The target is the ribonuclease P protein component from Eubacteriales.

Target sequence: MIFSESLKKNQDFQSVYRAADSKANRYLVLYRLDNGLSKNRIGISVSKKVGNSVVRHHMCRLIRESYRLNEKSIKPGYDLVVVVRPLAKGRSYREIESALLHLMKLQDLYQELSSENQDEKDLNRND

Starting nanobody, numbered sequentially along the chain: EVQLLESGGGEVQPGGSLRLSCAASGFTFSDAIMSWYRQAPGKQREWVSTIYSNGWTDYAESVKGRFTISRDNAKNTLYLQMSSLRAEDTAVYYCATEIFRGGFGDQEDDDYWGQGTLVTVKP

Folding the sequences together gives this model.
């Protein structure tokens, strides 16, 4: 990722959970914590409730790619944890991407793209 | 240092009710995502229910409408209220917490588990 780092330490995950600033949809829960930096740090939680190791690795890849491809649209300055809910098992990239961006908007983390990026976004917009 | 101790299991008739408890220590319980799993003899462990730190809940389809997960953060205790019990609910029930999951290059994770409590629904 160009503008973000991985959140890796258990204590950092716990700090984000402690802030209790979260939103959920049917597939994901997104926790956030203002980190006071000029960049984001992101962690992904995929537990055995979602499936076996193959399923969990696949889900992690979908979320990672979804974040990476939309990274410029995400406001900086946050530690983020994405928790995968059981209903996400077997969902497509588009469903996971839509779910992640929905939570980014609900958490006021989403920002408008430039004019060039806005034209591409408008072609895919449902509103 | 994480310790999870389940209790409240026992024998019950079909259609009966039980309430399971899980006493937790060694971590900040109110921050944790907590789950119940179960394992019937000769079967793989299966997920039953999850309660998130913000109070949201998820249930396996097989238990929706019959089981209720809850937590008491003041007592560091997780609960599972089971109603309308069926023979297929016979299993050892385990309390679990999510402490760490994968980062952006690491997809390995660990859950912490209790020793379990046996629920037997008589034939």
């Amino acid at each position: 990722m160009i503008f973000s780092e991985s959140l890796k330490k258990n204590q950092d995950f716990q700090s984000v959970y402690r802030a209790a600033d979260s939103k959920a949809n049917r597939y994901l829960v997104l926790y956030r914590l203002d980190n006071g930096l000029s960049k984001n740090r992101i962690g992904i939680s995929v537990s055995k409730k979602v499936g076996n190791s193959v399923v969990r690795h696949h889900m992690c890849r979908l979320i990672r790619e979804s974040y990476r491809l939309n990274e410029k649209s995400i406001k900086p300055g946050y530690d983020l944890v994405v928790v995968v809910r059981p209903l996400a098992k077997g969902r497509s990239y588009r469903e996971i991407e839509s779910a992640l961006l929905h939570l980014m908007k609900l958490q006021d983390l989403y920002q408008e793209l430039s004019s060039e990026n806005q034209d591409e976004k408008d072609l895919n917009r449902n509103d | 240092e994480v310790q999870l101790l389940e209790s409240g299991g026992g024998e019950v008739q079909p259609g009966g009710s039980l309430r399971l408890s899980c006493a937790a220590s060694g971590f900040t319980f109110s921050d944790a995502i907590m789950s119940w799993y179960r394992q019937a003899p000769g079967k793989q462990r299966e997920w039953v229910s999850t309660i998130y730190s913000n109070g949201w809940t998820d249930y396996a389809e097989s238990v929706k409408g019959r089981f209720t997960i809850s937590r008491d953060n003041a007592k560091n205790t997780l609960y599972l209220q089971m109603s309308s019990l069926r023979a297929e609910d016979t299993a050892v029930y385990y309390c679990a917490t999510e402490i760490f999951r994968g980062g952006f290059g690491d997809q390995e994770d660990d859950d912490y588990w209790g020793q379990g409590t046996l629920v037997t629904v008589k034939p």

All structures and binding outcomes here are model predictions, so experiments could show something different.

Trial 1. Which is predicted to bind more strongly: a variant changing aspartate 58 to glutamate and phenylalanine 104 to leucine, or the starting design, our reference?

Result: The reference, by far. Its CDR2 Asp58 forms a salt bridge with target Arg85, while CDR3 Phe104 nestles against target Ile42, Ile44, Arg64 and Tyr67. The variant cannot be placed reliably. A longer acid or a lost ring could spoil the fit, but their effects are not separated.

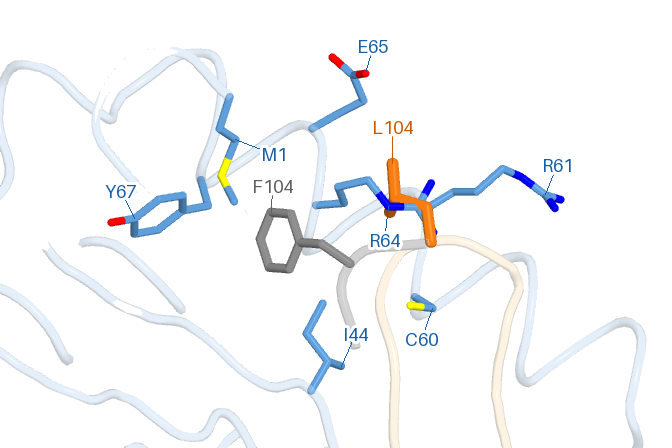
Phenylalanine 104 (gray) to leucine (orange), overlaid on the reference pose, with target Ile44, Arg64 and Tyr67 in blue. In every panel, a dashed line is a polar contact in that particular model; some don't hold up in repeat predictions, and the text doesn't count them.

Trial 2. Does changing aspartate 58 to proline retain, exceed or fall short of the reference's predicted binding?

Result: It falls far short, and no dependable binding arrangement emerges. Asp58 pairs with target Arg85 and rests against Pro86. Proline removes the charge and restricts the backbone, either of which could matter.

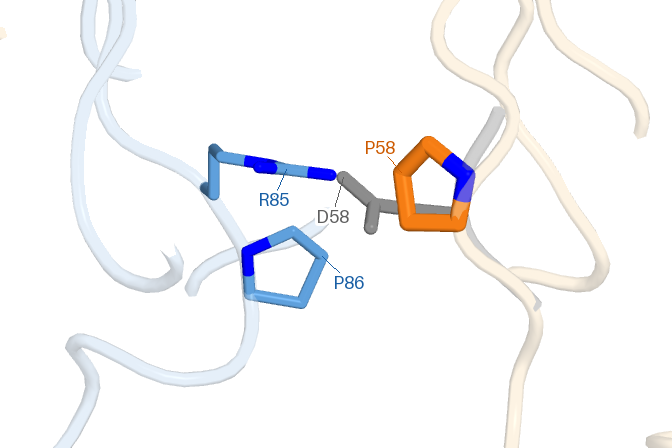
Aspartate 58 to proline, overlaid on the reference pose, with target Arg85 and Pro86.

Trial 3. Could changing tryptophan 56 to threonine in CDR2 boost binding?

Result: Yes, predicted binding improves. Trp56 lies against target Lys23, Ala24 and Val29, whereas Thr56 only grazes Ala24 and Arg85. Elsewhere, binder Gln107 gains contact with target Val46, and binder Asp109 with target Lys48. Removing the bulky ring may let CDR3 settle more closely. This variant becomes the reference.

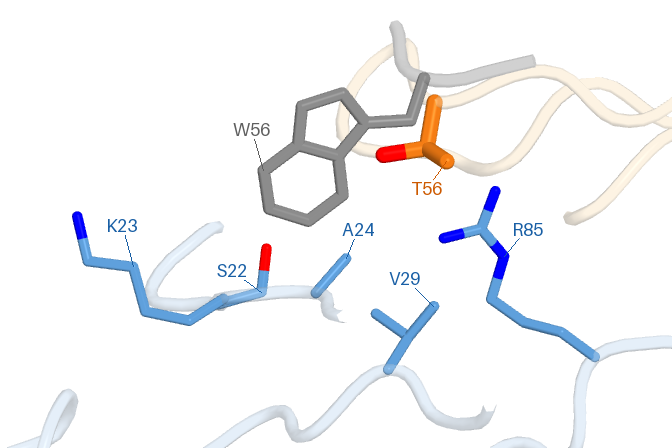
Tryptophan 56 to threonine, with target Lys23, Ala24, Val29 and Arg85.

Trial 4. Does changing threonine 57 to lysine and isoleucine 99 to arginine weaken or strengthen the binder's grip?

Result: Neither; the predicted grip is essentially unchanged. Before and after, CDR2 position 57 only brushes target Arg85, and CDR3 position 99 target Asn10. The added positive charges probably engage too little to matter. Neither mutation is kept.

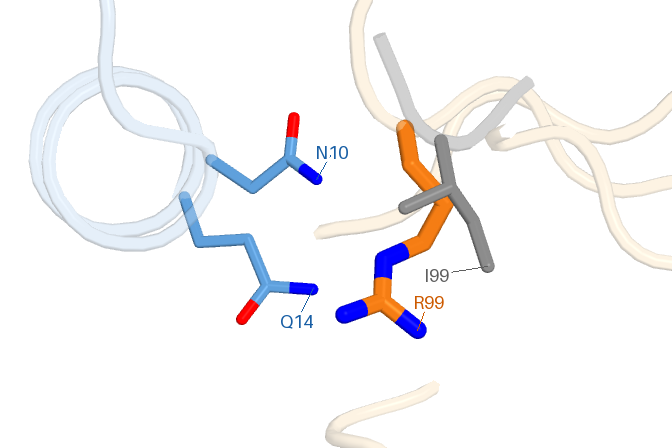
Isoleucine 99 to arginine, with target Asn10 and Gln14.

Trial 5. Which should bind more strongly, the glutamine 107 to valine variant or the reference?

Result: Neither; they look equivalent in the model. CDR3 Gln107 hydrogen-bonds to the backbone of target Ile44 and contacts Ser45 and Val46. Valine's side chain cannot make that bond and only skims target Val46 and Arg56. New contacts, from binder Ile33 to target Tyr17 and binder Phe100 to target Asn10, may compensate. Gln107 stays.

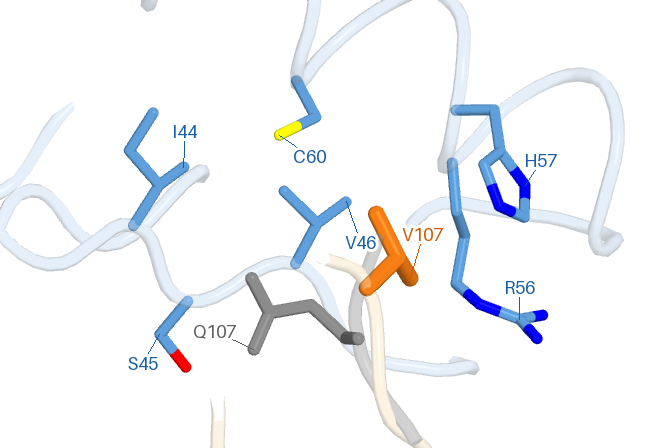
Glutamine 107 to valine, with target Ile44, Ser45, Val46 and Arg56.

Trial 6. With binder Thr56 in place, does changing aspartate 58 to proline retain, exceed or fall short of the reference's binding?

Result: Predicted binding again falls far short, with no credible placement. The salt bridge to target Arg85, which proline cannot form, seems to matter in this background too.

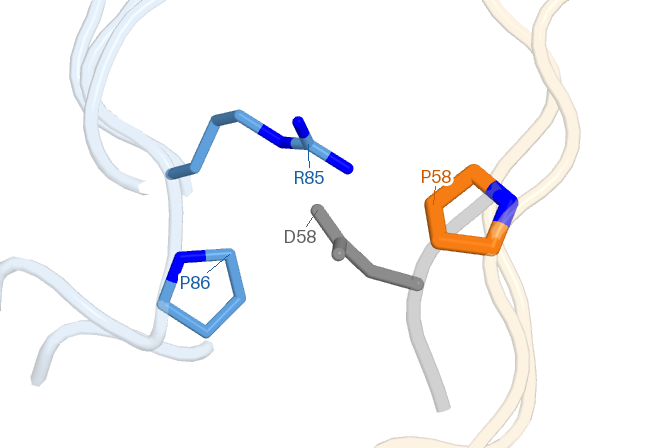
Aspartate 58 to proline, with target Arg85 and Pro86.

Trial 7. Could changing aspartate 106 to tyrosine in CDR3 boost affinity?

Result: No, it is predicted to reduce binding. Asp106 has no lasting target contact, while Tyr106 reaches target Val46 and Cys60. The binder shifts, its Thr56 gaining contact with target Ala24 and its Phe100 with target Gln14 and Tyr17. However, binder Ile33, Tyr52 and Asp58 lose their packing against target Val83, Lys49 and Pro86, respectively. These losses apparently outweigh the gains, and the reference stands.

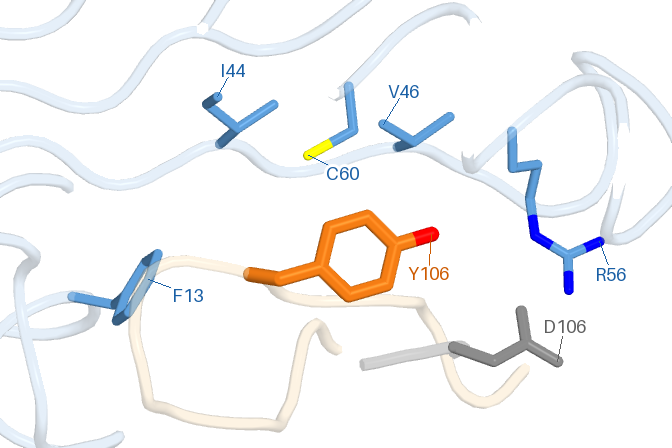
Aspartate 106 to tyrosine, with the reference overlaid on the new pose beside target Val46 and Cys60.

Trial 8. Does changing asparagine 54 to aspartate in CDR2 weaken or strengthen the grip?

Result: It greatly weakens the predicted grip. Asn54 hydrogen-bonds to target Ser22, whereas the variant's position is uncertain. Aspartate is similar in size, so its negative charge or missing hydrogen-bond donor may be responsible. Asn54 stays.

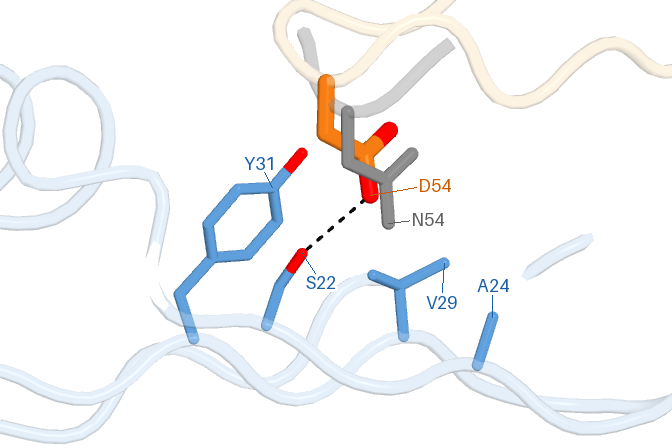
Asparagine 54 to aspartate, with target Ser22 and Tyr31.

Trial 9. Does the aspartate 109 to tryptophan variant retain, exceed or fall short of the reference's binding?

Result: It falls far short in the prediction and yields no trustworthy complex. CDR3 Asp109 lies against target Lys48 and forms a salt bridge with it. Tryptophan removes the charge and may also crowd the site. The reference is kept.

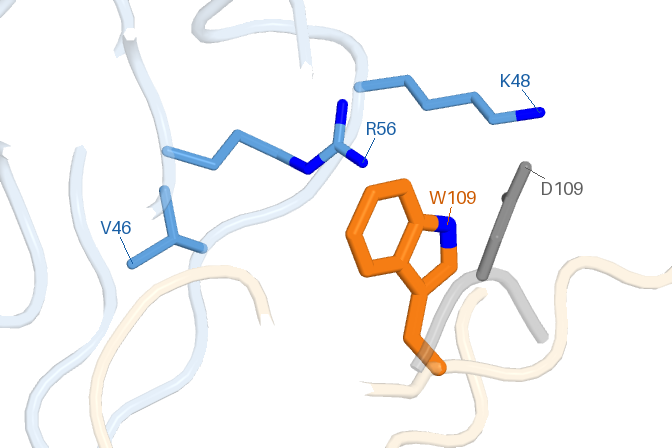
Aspartate 109 to tryptophan, overlaid on the reference pose, with target Val46, Lys48 and Arg56.

Trial 10. Could changing aspartate 58 to alanine boost binding?

Result: No, computed binding drops sharply, with no reliable placement. Alanine lacks proline's backbone restriction, so the likely shared problem is losing the acid that pairs with target Arg85.

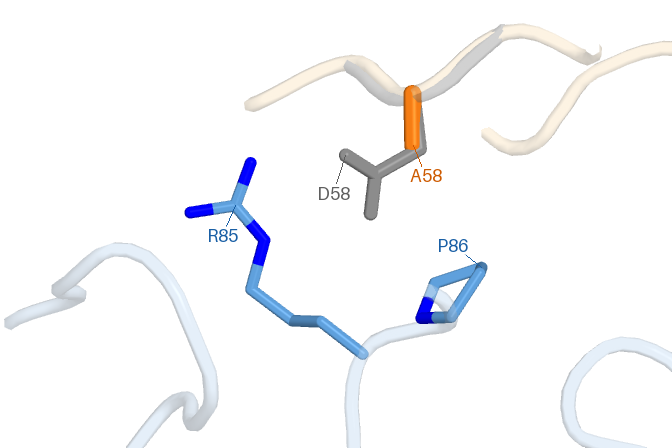
Aspartate 58 to alanine, overlaid on the reference pose, with target Arg85 and Pro86.

Trial 11. Does changing aspartate 31 to asparagine and isoleucine 99 to valine loosen or tighten the grip?

Result: Neither; modelled binding stays about level. CDR1 position 31 loses its salt bridge to target Arg18 but still lies against it, and a new hydrogen bond to target Gln14 may offset the loss. The shorter Val99 gives up only a glancing contact with target Asn10. Neither mutation is carried forward.

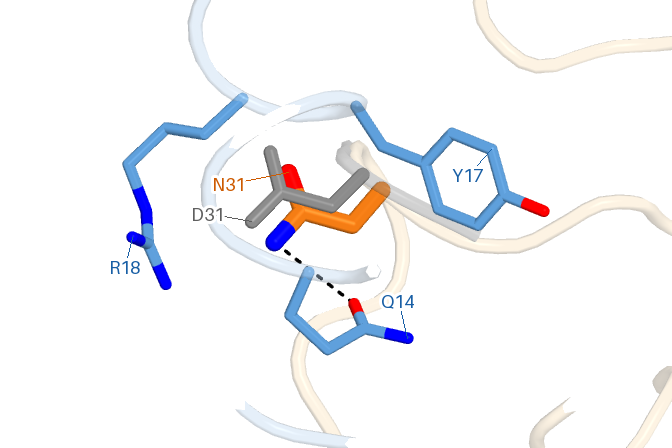
Aspartate 31 to asparagine, with target Gln14 and Arg18.

Trial 12. Which should bind more strongly: the reference, or a variant changing aspartate 58 to alanine and phenylalanine 100 to tyrosine?

Result: The reference, by a wide predicted margin. Its CDR3 Phe100 only grazes target Asn10, and the variant's contacts are uncertain. Ala58 cannot pair with target Arg85 and causes a large drop alone, so this says little about Tyr100.

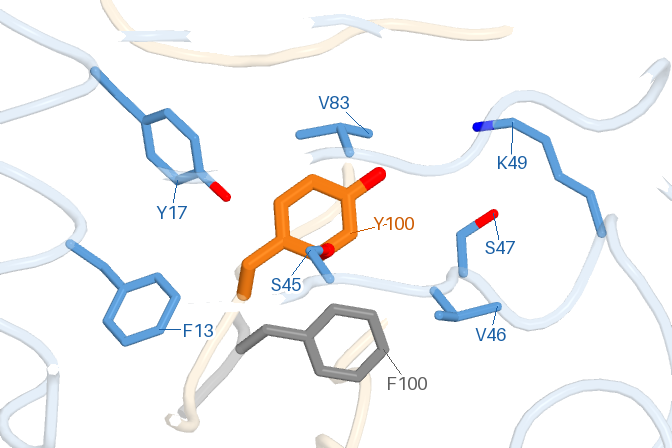
Phenylalanine 100 to tyrosine, with target Phe13, Tyr17 and Ser45.

Trial 13. Does changing threonine 56 to isoleucine retain, exceed or fall short of the reference's predicted binding?

Result: It exceeds it. Both side chains touch target Ala24 and Arg85 only lightly, so local contacts do not explain the gain. Elsewhere, binder Phe100 gains a backbone hydrogen bond to target Asn10 and packing against Phe13, perhaps outweighing binder Gln107's lost contact with target Val46. The Ile56 variant becomes the reference.

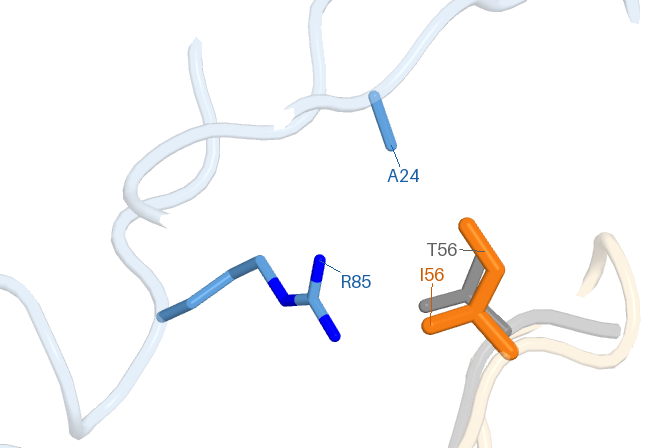
Threonine 56 to isoleucine, with target Ala24 and Arg85.

Trial 14. With binder Ile56 in place, could changing asparagine 54 to aspartate boost binding?

Result: No, it is expected to reduce binding. Asp54 keeps the hydrogen bond to target Ser22 and adds both a hydrogen bond and packing with Tyr31, so contacts alone do not account for the decline. Drawing a charged group out of water may cost more than they repay. Asn54 stays.

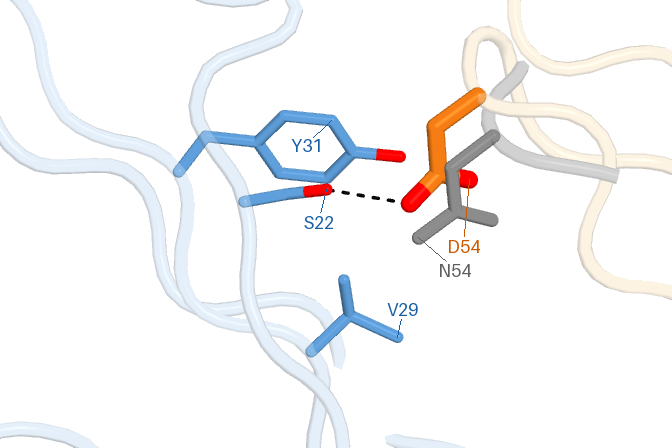
Asparagine 54 to aspartate, with target Ser22, Val29 and Tyr31.

Trial 15. Does changing phenylalanine 100 to histidine and glycine 105 to aspartate, both in CDR3, weaken or strengthen the grip?

Result: It strengthens the predicted grip. His100 preserves phenylalanine's contacts with target Asn10, Phe13 and Ser45, and adds packing against Asn10 and Tyr17, plus a hydrogen bond from its polar ring to Tyr17. Gly105 only brushes target His57 and Cys60, whereas the Asp105 backbone hydrogen-bonds to target Arg64. Binder Glu98 also gains a hydrogen bond to target Ser45, and binder Phe104 gains contacts with target Ser6 and Tyr67. Either mutation or both could be responsible, and both are kept.

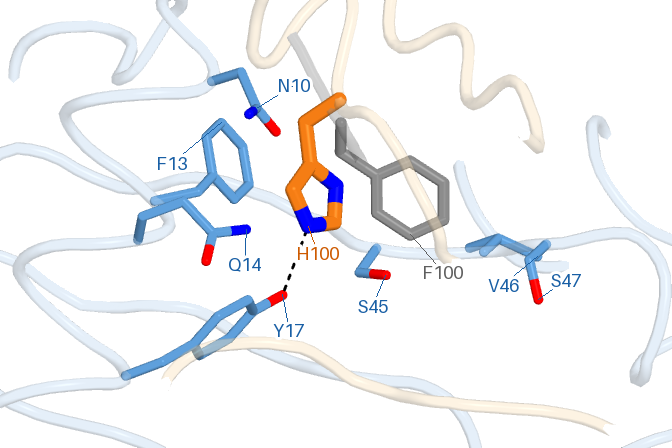
Phenylalanine 100 to histidine, with target Asn10, Phe13, Tyr17 and Ser45.

The best design of the series carries Ile56, His100 and Asp105. Its interface is confidently modelled, and it is predicted to bind far better than the start.

Final sequence: EVQLLESGGGEVQPGGSLRLSCAASGFTFSDAIMSWYRQAPGKQREWVSTIYSNGITDYAESVKGRFTISRDNAKNTLYLQMSSLRAEDTAVYYCATEIHRGGFDDQEDDDYWGQGTLVTVKP

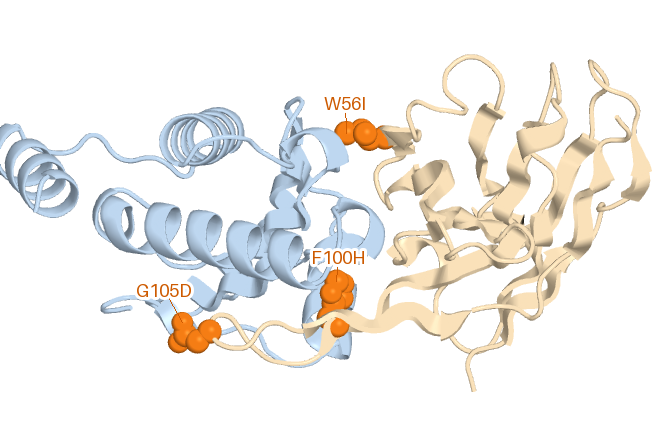
The final complex, with the target pale blue, the binder pale orange and side chains differing from the start as orange spheres.

Against this target, the predictions most clearly favor aspartate at binder position 58, facing target Arg85, and neutral asparagine at 54, beside target Ser22. At binder position 56 they prefer isoleucine to threonine, and threonine to tryptophan. In CDR3 they favor His100 together with Asp105, and aspartate over tryptophan at 109. Aromatic Phe104, near target Ile44 and Tyr67, and acidic Glu98, paired with target Lys49, also appear to carry the interface, though neither is tested alone. Binder positions 31, 57, 99 and 107 tolerate the substitutions tried. The predictions disfavor removing the acid at 58, introducing one at 54, or placing a bulky ring at 56, 106 or 109.